# Reading a minibinder's interface with SdhE

The target is SdhE, an assembly factor that helps attach the FAD cofactor to succinate dehydrogenase. The site spans several of its helices and two loops, one of them rich in arginine. A 75-residue minibinder faces this surface with its second and third helices.

Target sequence: MDEVELKRIIWRSRRGLLELDLQLERFVNEVLPTLNEQELAVYEQILMLPDWDFLEYVNGKSVCPDPELAEMIARIAAANAGSHGETNNNAAGIAERTTEAL

Starting binder sequence: SEELIRRMEREVARLFRREEFRGVRAAQDAFGALFRKLFDEIDDEEVLERAYRRLHRVADRELVRVRRREAAAAQ

Predicted starting complex, target first:
């Protein structure tokens, strides 16, 4: 992938809806650079979606009717979901460990 | 440049004045479309980063007013 092309796509991944930007952040940093040309073409079609439709698809509140777009949107959602699960358990895990040591 | 970003800020402010009574979702979608159009005009990373921050700041300010208007209409 050409670095200039990748940089332009990263720029176009920035949206007018801040929550959507947050949901895209991990995918853009970690997955987007690994996409082949066919996958990038699908992603560029996704970037043409209205912000609210895109957000609802990523959040699972609505299903994108185009199967190729829906598959890529699922990859975007999956990249984001990994970090949320880990954060939820930190405080409980630390407290439990301390009690057991006694 | 600074002049380009100031023009873009004015365009965003004008958009929100036109969308003032259409509710938060409609105004947000209109901003999203304008945002994508304006970003296509920028070819420099430093200008792009500045525009991103500045345009979102304008939009956040304007959306407070749209949100208040929508809430008042729902009474």

All structures and outcomes here are computed rather than measured, with each effect derived by comparing predicted interfaces. Each candidate makes one mutation in the parent sequence, meaning the best design up to that point.

## Helix 2 beside target D51 and W52

Binder R36 forms a salt bridge with target D51 but lies near the like-charged target R15. Does R to V at position 36 weaken or strengthen the association? It is predicted to weaken it, and R36 stays. The candidate has no reliable pose, though a short valine probably cannot replace the lost bridge with other contacts.

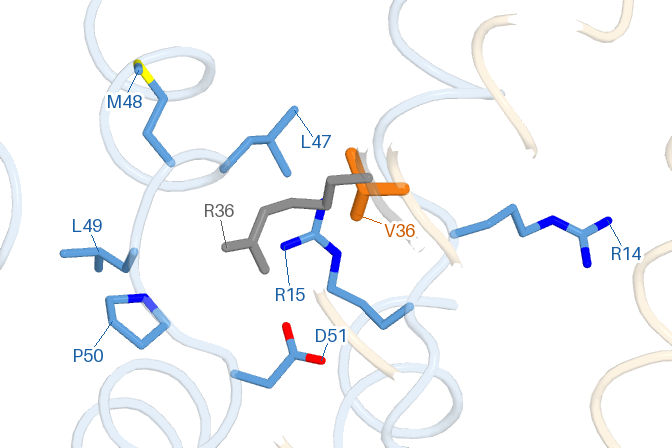
R to V at position 36 near target R15, M48 and D51, with the old side chain gray, the new one orange and target residues blue. Throughout, dashed lines are the polar contacts of just the one model drawn; the description keeps to bonds found in a majority of the models.

Binder D29 rests against target W52 and hydrogen-bonds to its backbone. Does D to R at position 29 give a tighter or a looser binder? Looser, by prediction, so it is set aside. The binder cannot be placed with confidence; arginine may be too long for a spot so near the target's backbone.

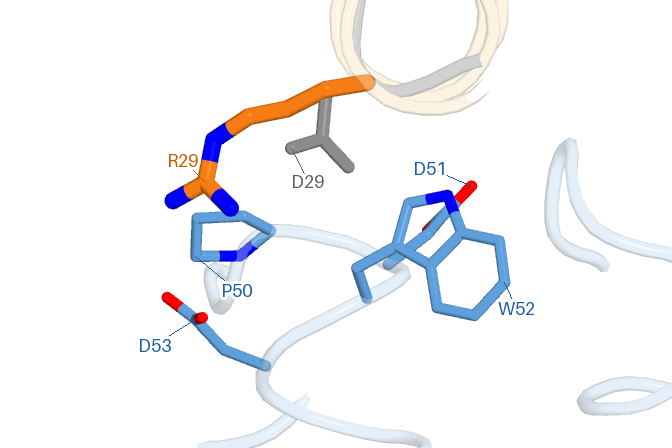
D to R at position 29, laid onto the parent sequence's pose, with target P50 to D53.

What happens to binding with D to N at position 29, replacing that same aspartate against target W52? Predicted binding increases, and this candidate becomes the parent sequence. N29 lies against target P50 and W52 and hydrogen-bonds to the backbone of target D51 and W52. The neutral amide probably suits this acidic stretch because it keeps aspartate's size, sheds its charge and can donate hydrogen bonds.

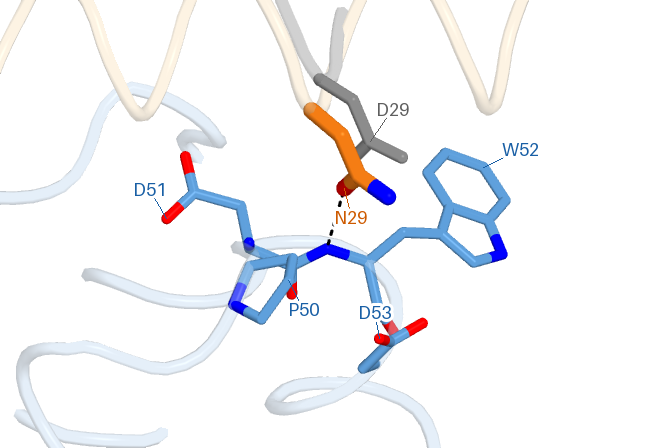
D to N at position 29, with target P50, D51, W52 and D53.

## Around target W11 and R14

Binder E49, on helix 3, makes a salt bridge with target R14. Does E to Y at position 49 weaken or strengthen the association? It weakens the modelled association, and E49 is retained. The tyrosine only grazes target W11, apparently a poor exchange for a charge pair.

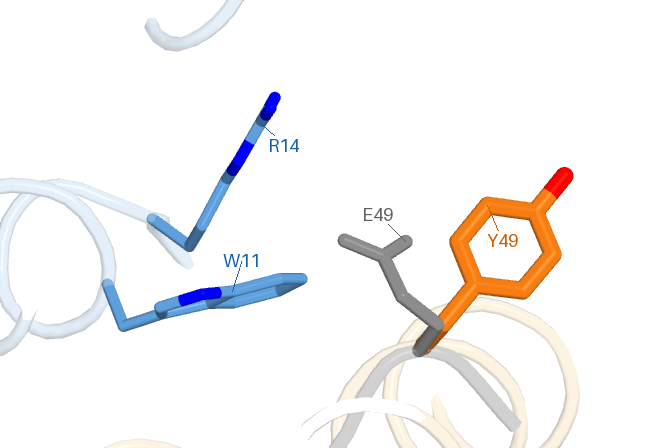
E to Y at position 49, with target W11 and R14.

Binder F35, on helix 2, covers target loop residues R14, R15 and G16. Is the candidate with F to D at position 35 tighter or looser than the parent sequence? It is predicted to be far looser and is dropped. No dependable pose emerges. Despite the nearby arginines, this spot seems to need nonpolar surface more than negative charge.

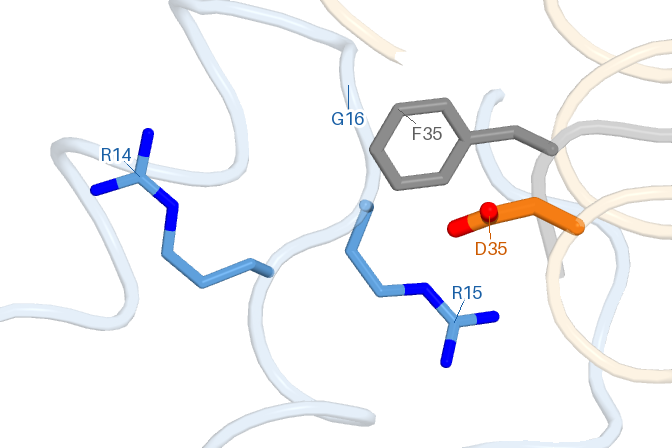
F to D at position 35, with target R14, R15 and G16.

Binder Y52, on helix 3, nestles against target R14, L18 and D21 and hydrogen-bonds to that aspartate. What does Y to R at position 52 do to binding? Computed binding decreases sharply, so tyrosine stays. Arginine keeps only the contact with target R14, suggesting that it fits less well than the ring while also bringing like charges together.

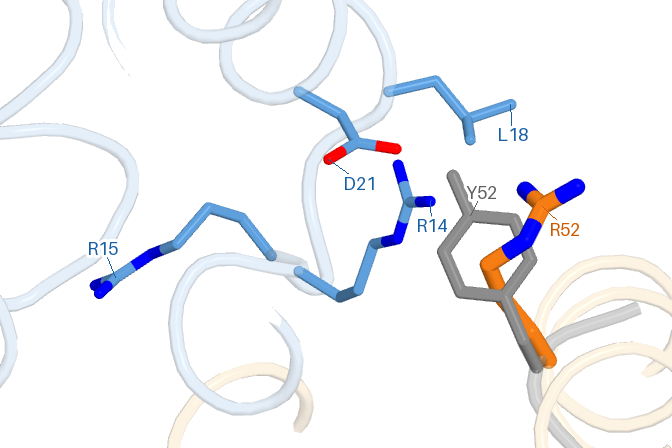
Y to R at position 52, with target R14, L18 and D21.

Binder D43, in the loop between helices 2 and 3, just brushes target R8 and W11. Does D to I at position 43 weaken or strengthen the association? Neither: predicted binding is about the same, and the parent sequence stands. Isoleucine makes the same glancing contacts, so this side chain probably contributes little.

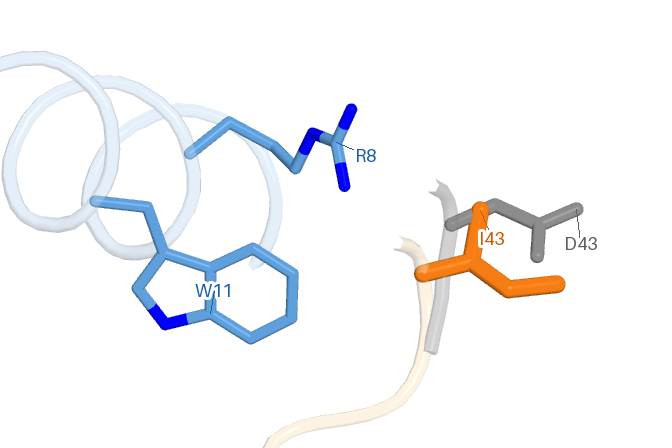
D to I at position 43, with target R8 and W11.

## The target's G16 loop and its flanks

Binder G32, on helix 2, lightly touches target G16 and D51. Does G to Y at position 32 make the binder tighter or looser? Much looser in the prediction, and glycine is kept. The pose becomes uncertain, plausibly because the helix passes too close to the target to admit a ring.

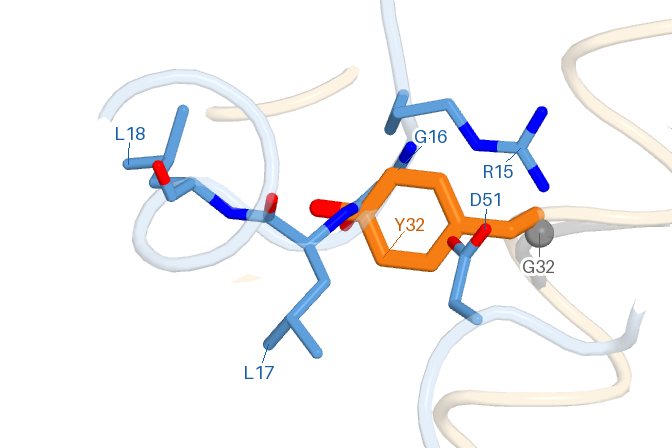
G to Y at position 32, laid onto the parent sequence's pose, with target R15 to L18 and D51.

Next door, binder F31 sits against target G16. What happens with F to P at position 31? Predicted binding falls steeply, and the mutation is discarded. No convincing pose is found. Proline removes the aromatic contact and lacks the backbone hydrogen that a helix uses, so it probably distorts helix 2 as well.

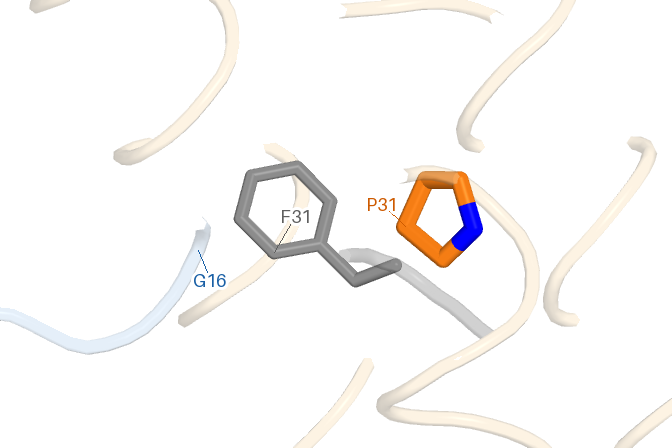
F to P at position 31, with target G16.

Binder Y52 combines contact with target R14 and L18 with a hydrogen bond to target D21. Does Y to W at position 52 weaken or strengthen the association? It weakens the computed association, so Y52 remains. The new tryptophan touches the same residues and also hydrogen-bonds to target D21, so the contacts do not explain the loss.

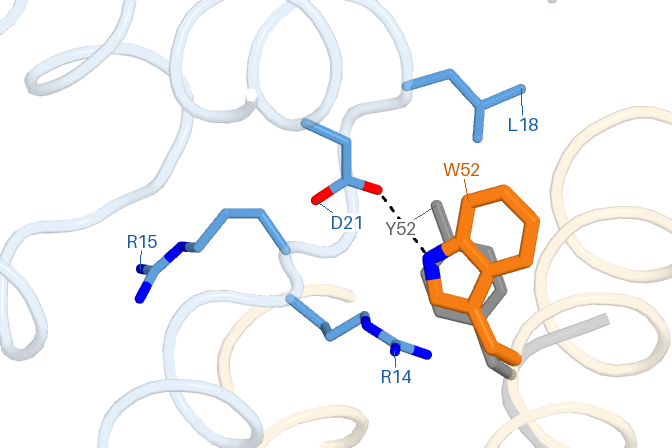
Y to W at position 52, with target R14, R15, L18 and D21.

Is the binder tighter or looser with F to K at position 31, replacing the ring that meets target G16? Looser, as modelled, and F31 stays. Lysine hydrogen-bonds to the backbone of target R15, binder F39 gains a backbone hydrogen bond to target R8, and binder Y52 reaches target W11. However, binder Q28 loses its bond to the backbone of target G16, and binder F35 loses contact with target R14 and R15. The disturbance along the loop seems to outweigh the gains.

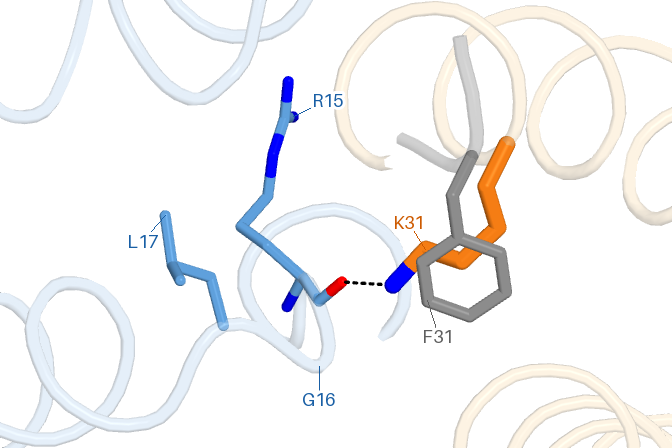
F to K at position 31, with target R15, G16 and L17.

Binder E45, on helix 3, forms a salt bridge with target K7 and leans on target W11. How does binding respond to E to W at position 45? It is expected to decrease, and the candidate is set aside. Tryptophan still meets target W11 but cannot form the bridge, which may account for the decline.

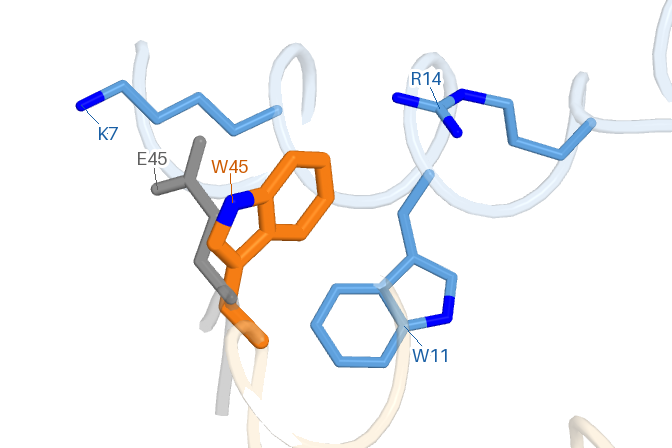
E to W at position 45, with target K7, W11 and R14.

Binder G32 has only faint contact with target G16 and D51. Does G to F at position 32 weaken or strengthen the association? It greatly weakens the predicted association, leaving glycine in place. As with tyrosine, there is no trustworthy pose, which points to ring bulk as the shared problem.

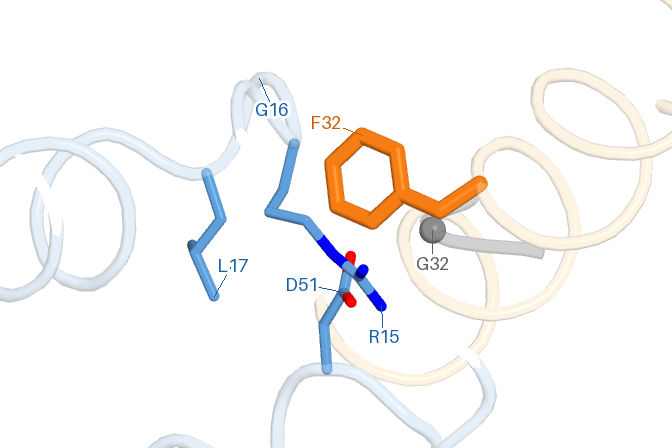
G to F at position 32, with target R15, G16, L17 and D51.

Does Y to T at position 52, replacing the ring against target R14, L18 and D21, give a tighter or a looser binder? Far looser, by computation, so tyrosine again stays. The binder's placement is unresolved. Threonine has a hydroxyl too, but is probably too short to reach target D21 or fill the ring's space.

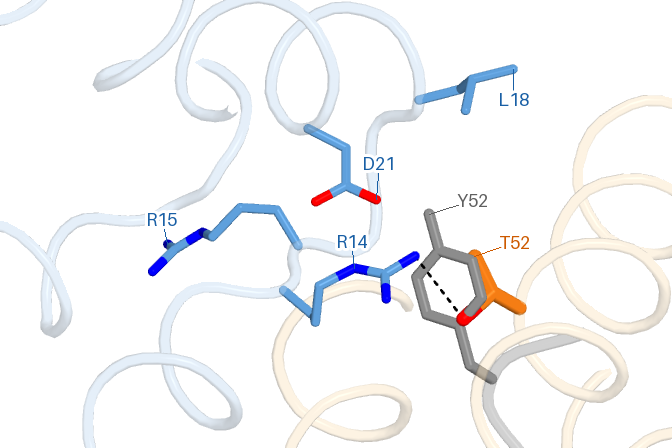
Y to T at position 52, with target R14, L18 and D21.

## Around target R15

In the current parent sequence, which carries N29, binder R36 lies against target M48 and remains near the positive target R15. What happens to binding with R to F at position 36? Predicted binding stays about level, and R36 is kept. Phenylalanine contacts target R12, L47 and M48, while binder E45 loses its salt bridge with target K7. These changes may cancel, with the ring supplying a reach that valine lacks.

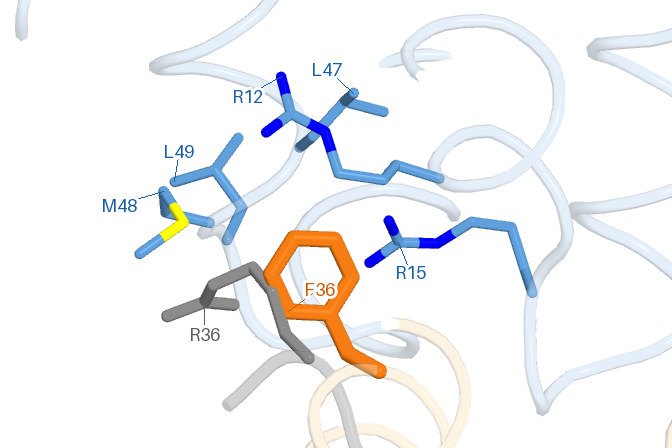
R to F at position 36, with target R12, R15, L47 and M48.

Binder H56, on helix 3, hydrogen-bonds to the backbone of target R15 and fits against target G16 and L18. Does H to N at position 56 weaken or strengthen the association? It weakens the modelled association severely and is not carried forward. No reliable pose results. Asparagine can form hydrogen bonds, but likely lacks the ring's reach and contact surface.

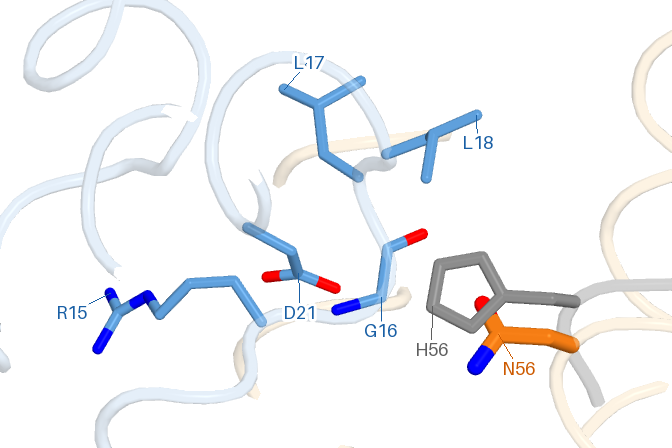
H to N at position 56, with target R15, G16, L17 and L18.

Is the binder tighter or looser after F to E at position 35, where the ring lies across target R14, R15 and G16? The prediction is much looser, and the parent sequence is unchanged. The pose is again uncertain. Glutamate's extra length does not rescue what aspartate lost, suggesting that an acid is unsuitable here.

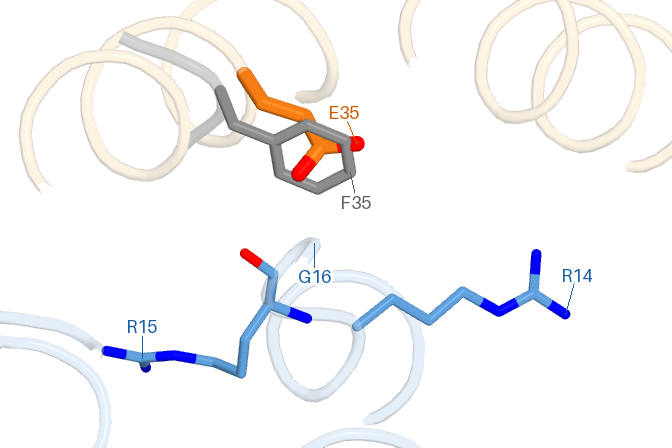
F to E at position 35, with target R14, R15 and G16.

## Helix 2 and the loop leading into it

Binder G23, in the loop before helix 2, has no lasting contact with the target. What does G to K at position 23 do to binding? Predicted binding increases greatly, and K23 joins N29 in the parent sequence. Lysine makes no stable target contact either, although binder H56 now also meets target L17. The contacts hardly explain so large a gain; replacing a flexible glycine may steady the loop.

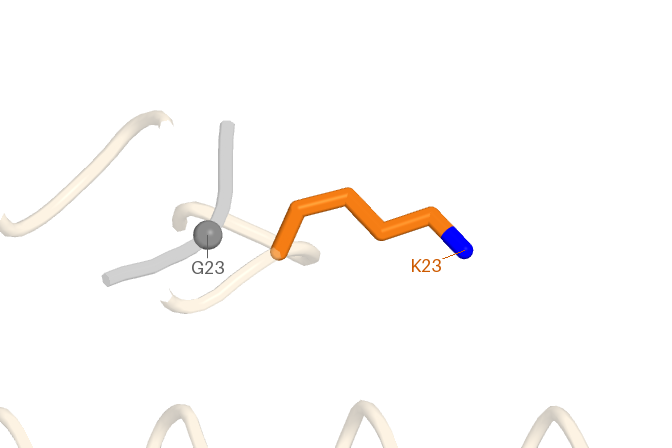
G to K at position 23, with no target residue close enough to be drawn.

Binder F35 still rests on target R14, R15 and G16. Does F to L at position 35 weaken or strengthen the association? It strengthens the predicted association, and L35 is carried forward. Leucine only skims those residues, but binder D40 gains a salt bridge with target R12, and binder Q28 trades its hydrogen bond to the backbone of target G16 for one to target W52. Binder V24 loses contact with target W52, and binder R25 loses its bridge to target D53. A smaller side chain that remains nonpolar may let helix 2 settle more favorably.

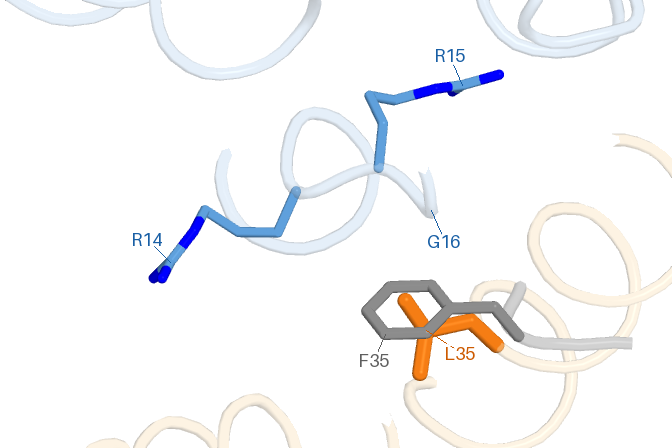
F to L at position 35, with target R14, R15 and G16.

## The whole interface

The best design combines D to N at position 29, G to K at position 23 and F to L at position 35. Its interface is confidently modelled, and it is predicted to bind far better than the start.

Final binder sequence: SEELIRRMEREVARLFRREEFRKVRAAQNAFGALLRKLFDEIDDEEVLERAYRRLHRVADRELVRVRRREAAAAQ

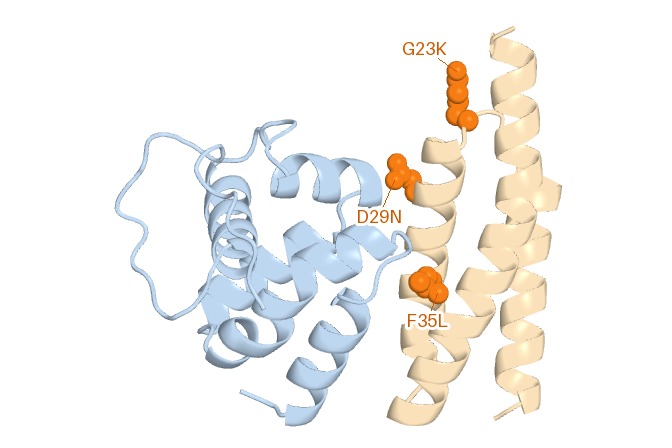
The final complex, with the target pale blue, the binder pale orange and the side chains that differ from the start as orange spheres.

The predictions favor a close fit around the target's loop from R14 to L18. On binder helix 3, that means tyrosine at 52 to reach target D21, histidine at 56 to bond with the loop's backbone, and glutamate at 49 to pair with target R14. On helix 2, they favor phenylalanine at 31, glycine at 32 and a nonpolar residue at 35, with leucine ahead of phenylalanine.

Target W52 anchors another patch, met by binder R25, Q28 and N29, and a small neutral amide is preferred at 29. Away from the contact surface, lysine is strongly favored over glycine at binder position 23. Position 43 tolerates isoleucine, and position 36 tolerates phenylalanine.

In the binder, the predictions argue against rings at 32, acids at 35, proline or lysine at 31, arginine at 29, valine at 36 and tryptophan at 45, as well as every replacement tried for E49, Y52 and H56.